# Mutational analysis of a minibinder interface

The target is the cytoplasmic STAS component of the ABC transporter that maintains outer membrane lipid asymmetry.

Target sequence: MSESLSWMQTGDTLALSGELDQDVLLPLWEMREEAVKGITCIDLSRVSRVDTGGLALLLHLIDLAKKQGNNVTLQG

Starting binder sequence: SYSLKEIEQIIKIIVIALILSGDYSDRNILEIIRIGKYFFKGEDSELVRRAFLKLGEEILANRPELLERFKKAVDIVFAEN

All structures and binding outcomes described here are computed predictions, and none has been measured experimentally.

## The two helices and their flanking contacts

The first variant carries the binder mutations Y2W and L20W. Y2 hydrogen-bonds to target D63 and rests against K66, while L20 meets target V50 through packing and a backbone hydrogen bond. This binder is predicted to engage the target less tightly than the starting design, which remains the incumbent. W2 lies against target I62, D63 and K66, and W20 against target V47 and V50. Both hydrogen bonds disappear, but the decline cannot be assigned to either mutation alone.

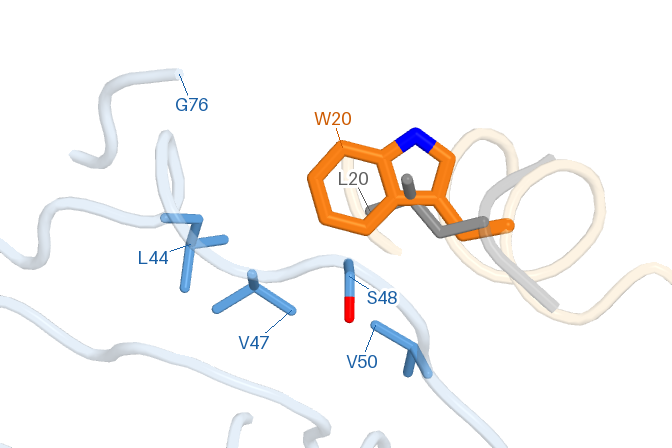
L20W near target V47 and V50, with the old side chain in gray, the new one in orange and target residues in blue. Only one of the repeated predictions is pictured each time, with dashes for its possible hydrogen bonds; the description keeps to bonds found in a majority of the models.

I14Q and I35F alter two isoleucines: I14, on helix 1, touches target L55 and L59, and I35, on helix 2, touches target T52 and L55. Compared with the incumbent, the pair produces far looser predicted binding. No reliable pose emerges. A polar amide may be poorly accommodated among leucines, or the ring may crowd the space between the partners.

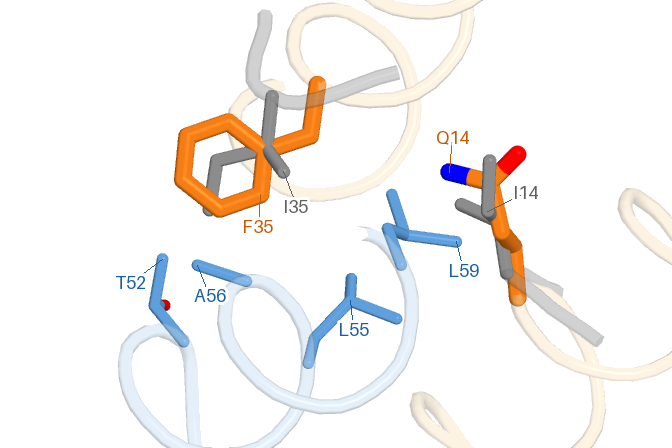
I14Q and I35F beside target T52, L55, A56 and L59.

A17D and E31F replace an alanine lying against target L55 and a glutamate hydrogen-bonded to target T52. Relative to the incumbent, they greatly weaken the modelled association, leaving the binder's placement uncertain. Burying a carboxylate beside a leucine is a plausible cost, although phenylalanine also cannot supply the glutamate's hydrogen bond.

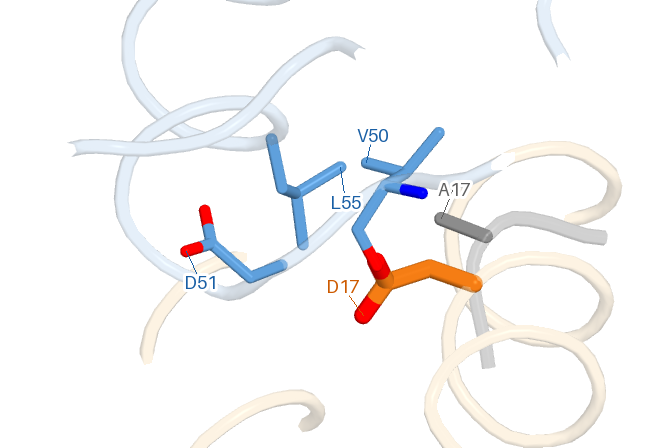
A17D with target V50, D51 and L55.

I14L and I32L exchange isoleucine for its isomer at two sites facing target L55, with I14 also reaching target L59. Predicted binding moves sharply downward. Both leucines keep these partners, and binder Q9 gains target T73, but L20 loses its backbone bond to target V50. The contacts hardly explain so large a change; side-chain branching may affect how the helices sit.

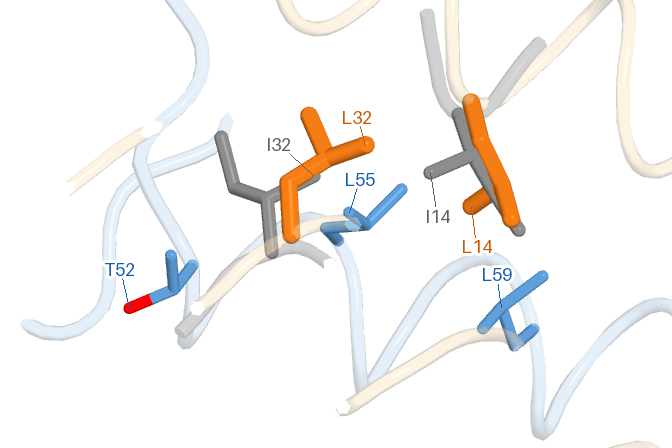
I14L and I32L facing target T52, L55 and L59.

L20F and F39L change the binder residue at target V50 and the ring that covers target L59 and D63. The prediction classifies this variant as strongly affinity-reducing. Both new side chains retain those neighbours, though the backbone bond at position 20 is absent. Phenylalanine may be too bulky at the first site, or leucine too small at the second.

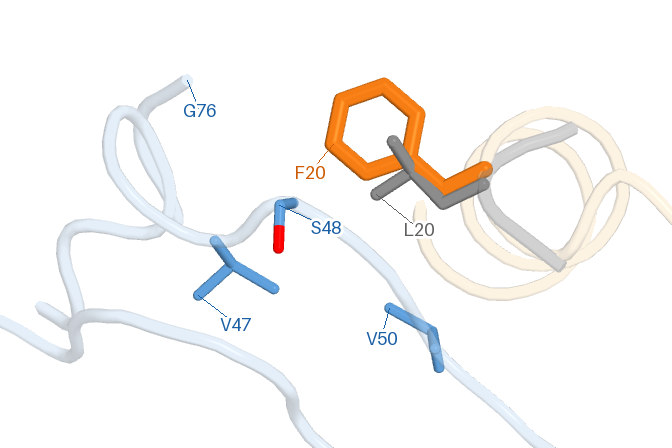
L20F among target V47, S48, V50 and G76.

I13M and I14L modify adjacent residues, the first touching target L74 and the second target L55 and L59. With these mutations, computed affinity falls. M13 nevertheless reaches target L44, L55, L58, L59 and L74, L14 keeps its partners, and binder S1 and Q9 gain hydrogen bonds to target K66 and V72, respectively. Meanwhile, L20 loses its backbone bond and I35 leaves target L55. The added contacts may reflect a shifted fit rather than a closer one.

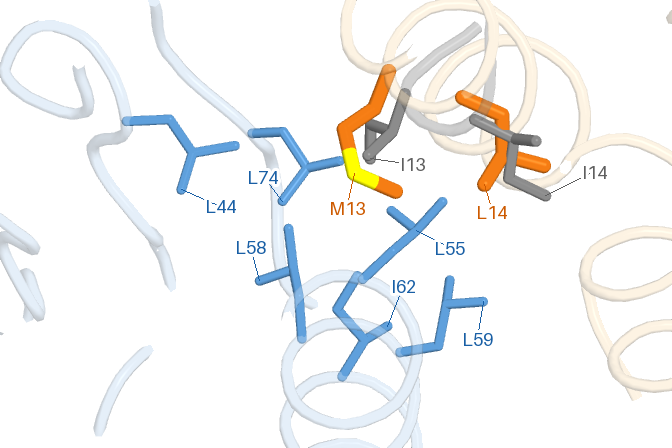
I13M and I14L with target L44, L55, L58, L59 and L74.

I14F and I35S return to the isoleucines that share target L55 and extend to L59 and T52, respectively. The binder bearing them is expected to engage the target much less tightly than the incumbent does. Its pose is unresolved, so overcrowding by phenylalanine and loss of nonpolar surface with serine remain conjectures.

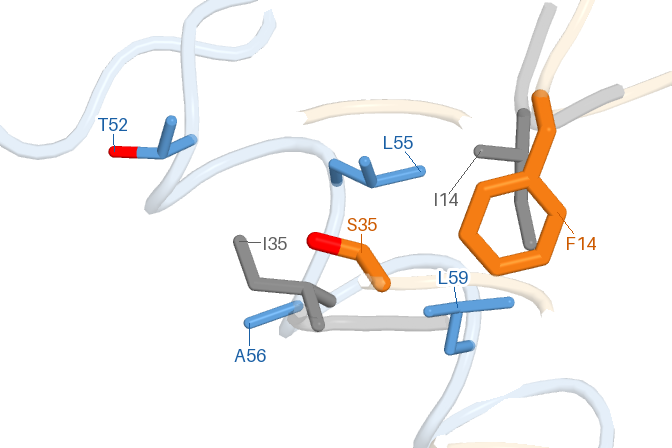
I14F and I35S near target T52, L55, A56 and L59.

S1W and L20F replace a terminal serine that only grazes target K66 and the leucine at target V50. Together they produce far looser modelled binding than the incumbent, still the starting design. W1 remains marginal, and F20 keeps both the packing and the backbone bond, so the contacts offer no explanation. Each variant with a ring at position 20 has fared poorly, suggesting a preference for leucine, though none isolates that change.

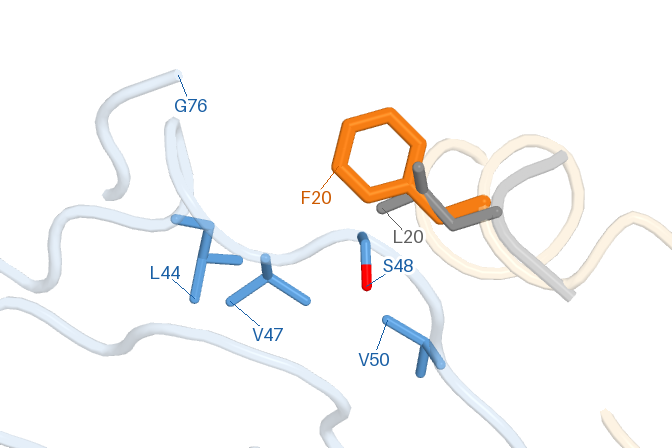
L20F beside target L44, V47, S48 and V50.

## The N-terminal loop and the surface around target I62

Y2W and E6N remove the tyrosine that hydrogen-bonds to target D63 and the glutamate that forms a salt bridge with target K66. They strengthen the predicted association, and this variant becomes the incumbent. W2 spreads over target I62, D63 and K66, and N6 meets target N71. The backbone of binder S1 also bonds to target K66, and binder K12 reaches target L74. The broad indole may compensate for the lost polar interactions. Its presence here points to L20W as the likelier liability in the first variant.

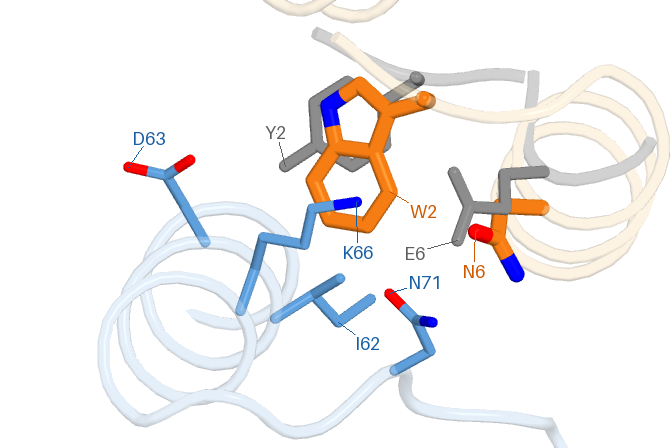
Y2W and E6N with target I62, D63, K66 and N71.

On this background, I10Q and E31D alter residues resting against target I62 and T52, respectively. The direction of computed binding is steeply downward, and no dependable pose is obtained. Glutamine's long polar side chain may suit the surface at target I62 poorly, but this variant alone cannot separate that effect from shortening the acid.

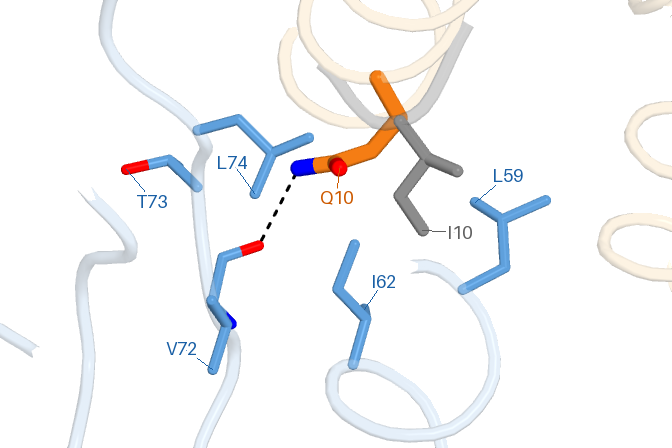
I10Q near target L59, I62, V72 and L74.

S1W and W2Q move the tryptophan one place, replacing the serine bonded to target K66 and the indole across target I62, D63 and K66. The variant is predicted to be strongly affinity-reducing. W1 finds target I62, but Q2 scarcely reaches K66, and binder N6, I10 and K12 lose target N71, I62 and L74, respectively. A ring at position 2 may therefore help seat helix 1.

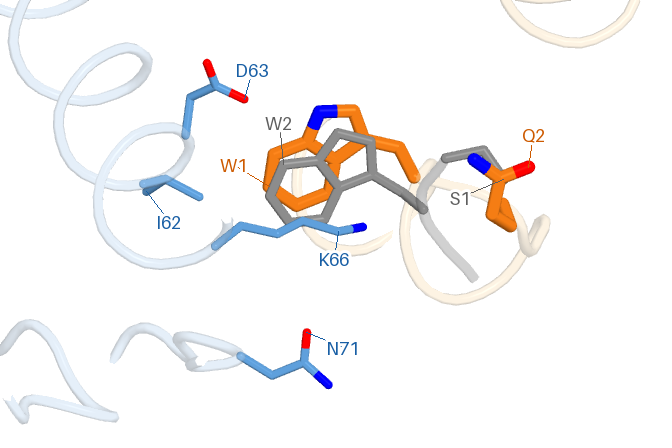
S1W and W2Q beside target I62, D63, K66 and N71.

W2E and F39I remove that same indole and the phenyl ring over target L59 and D63. With both gone, expected affinity falls steeply, and the binder cannot be placed with confidence. Lost aromatic surface is a likely cause, perhaps compounded by repulsion between the new glutamate and target D63.

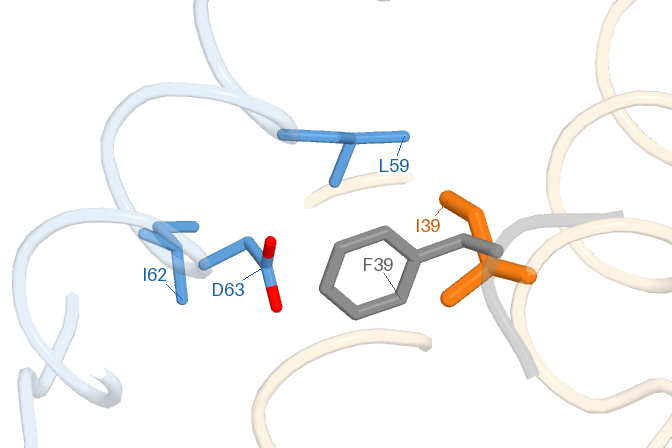
F39I facing target L59, I62 and D63.

N6E reverts the residue touching target N71, while Q9E adds a charge at a site that only brushes target T73 and L74. This binder is predicted to engage the target about as tightly as the incumbent, which is retained. E6 restores the salt bridge to target K66 and hydrogen-bonds to N71, but E9 stays peripheral and S1 loses its bond to target K66. Exposed polar interactions may bring little net gain because water competes for the same groups.

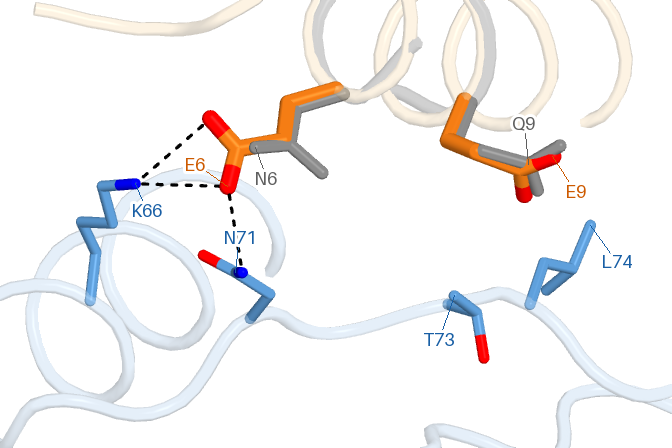
N6E and Q9E with target K66, N71, T73 and L74.

## The rim and the patch around target T52 and L55

Q9E is next paired with E31D, combining the glutamine at the fringe of target T73 and L74 with the glutamate against target T52 in one double mutation. The pair produces tighter predicted binding and is carried forward in the new incumbent. E9 now settles against target T73, whereas the shorter D31 nearly loses T52. Neither mutation can be credited alone, but the tolerance of D31 suggests that I10Q caused the earlier decline.

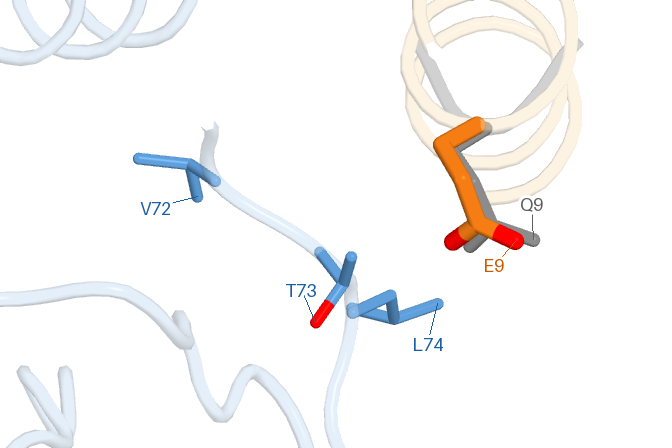
Q9E alongside target V72, T73 and L74.

K12Q and F39W change the lysine lying on target L74 and the ring covering target L59 and D63. Relative to the incumbent, they greatly weaken the computed association. Q12 has no persistent partner. W39 adds target H60 and binder I10 gains target L59, but W2, N6 and E9 lose target I62, N71 and T73, respectively. The larger ring or the missing lysine contact may displace the start of helix 1.

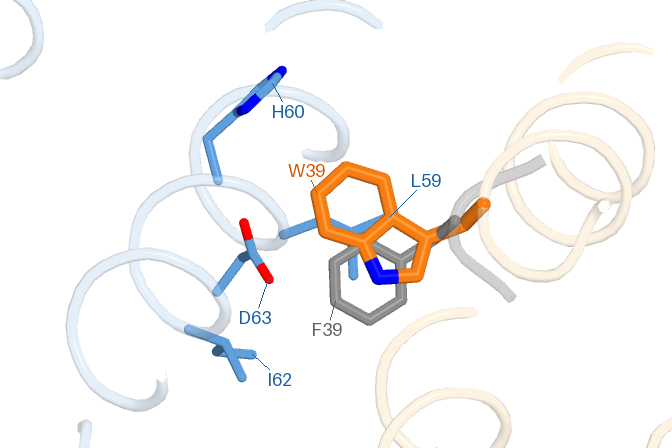
F39W near target L59, H60, I62 and D63.

I10T and I32F replace isoleucines in contact with target I62 and L55, respectively. Predicted binding moves upward, and the variant becomes the incumbent. F32 spans target D51, T52 and L55, while T10 only skims target L59 and I62, and binder I13 picks up the I62 contact. A17 leaves target L55, and L20 loses its backbone bond to target V50, which thus appears dispensable. Broader coverage by the ring is a plausible benefit, although the smaller threonine may also permit repacking.

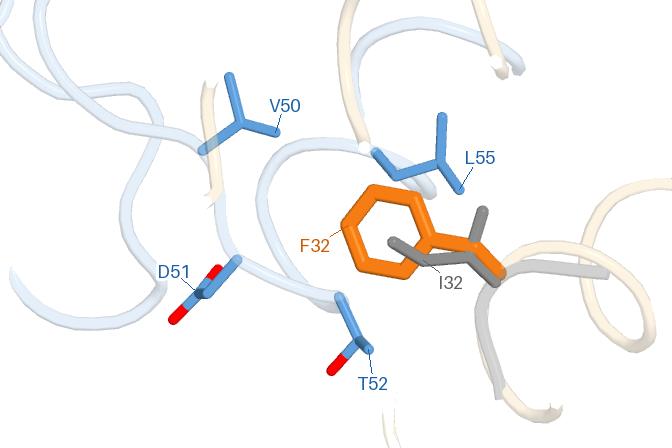
I32F with target V50, D51, T52 and L55.

A17N and F32R put polar groups in place of the alanine now touching target V50 and the ring across target D51, T52 and L55. The variant is classed as strongly affinity-reducing in the prediction, with no trustworthy pose. Although arginine could in principle pair with target D51, the cost of burying polar groups near target V50 and L55 probably dominates.

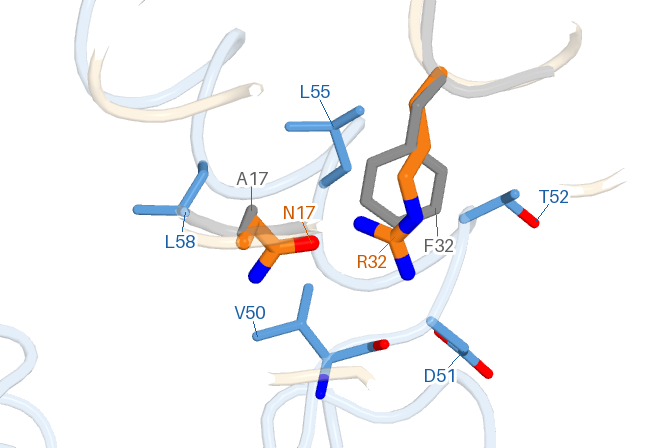
A17N and F32R, laid onto the earlier design's pose, beside target V50, D51, T52 and L55.

A17F and F39Y enlarge the alanine at target V50 and add a hydroxyl to the ring at target L59 and D63. With these mutations, modelled affinity falls sharply. F17 reaches the target's L20, L44, V50, L55 and L58, and Y39 keeps its partners. However, binder N6, E9 and I13 lose target N71, T73 and I62, respectively. Bulk at position 17 may lever helix 1 away, though a penalty from the hydroxyl cannot be excluded.

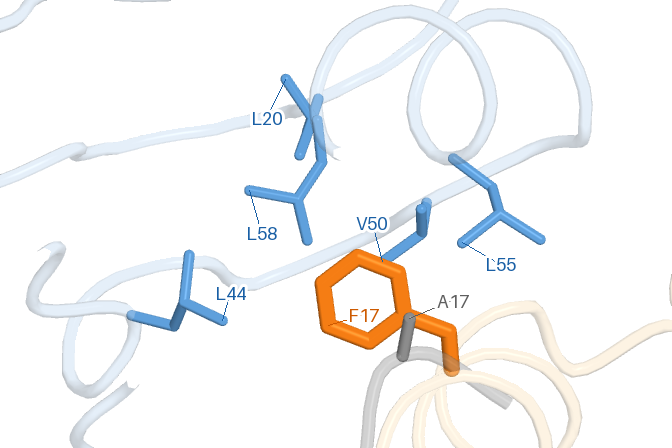
A17F among target L20, L44, V50, L55 and L58.

E9F and N28Y introduce rings where glutamate touches target T73 and asparagine lies at the edge of target T52. This binder is expected to engage the target far less tightly than the incumbent does. F9 covers target V72, T73 and L74, and Y28 meets target D51, but binder N6 and L20 lose target N71 and L44. Bulk at the rim may disturb the fit elsewhere.

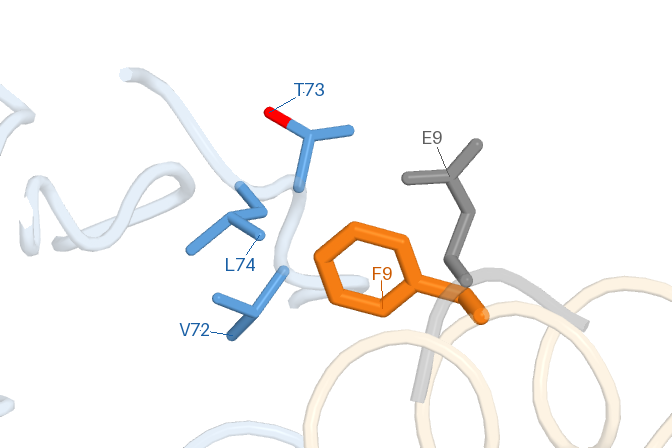
E9F alongside target V72, T73 and L74.

## The interface as a whole

The best design carries Y2W, E6N, Q9E, I10T, E31D and I32F. It is predicted to bind far better than the starting design, with a confidently modelled interface.

Final binder sequence: SWSLKNIEETIKIIVIALILSGDYSDRNILDFIRIGKYFFKGEDSELVRRAFLKLGEEILANRPELLERFKKAVDIVFAEN

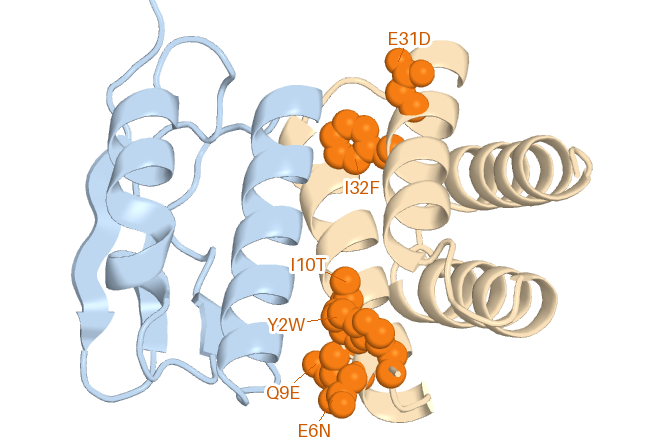
The final complex, with the target in pale blue, the binder in pale orange and side chains that differ from the start as orange spheres.

The predictions favor a closely fitted nonpolar face. On the binder, I14 and I35 share target L55, I13 spans target I62 and L74, and K12 and I16 also meet L74. The small A17 sits at target V50, and binder L20 covers target L44, V47 and V50. Three rings flank this core: W2 at target I62 and K66, F32 at target D51, T52 and L55, and F39 at target L59 and D63. The rim accommodates polar residues, including N6 at target N71, E9 at target T73, and the short T10 and D31.

Because the mutations come in pairs, individual preferences are inferences. With that limit, the predictions favor keeping isoleucine at binder positions 13, 14 and 35, alanine at 17, leucine at 20 and phenylalanine at 39. They disfavor polar groups in the core, glutamine at 10, loss of the ring at 2, and new rings at 9, 17, 20 or 28. Additional local contacts tend not to improve predicted binding when they come at the expense of those along helix 1.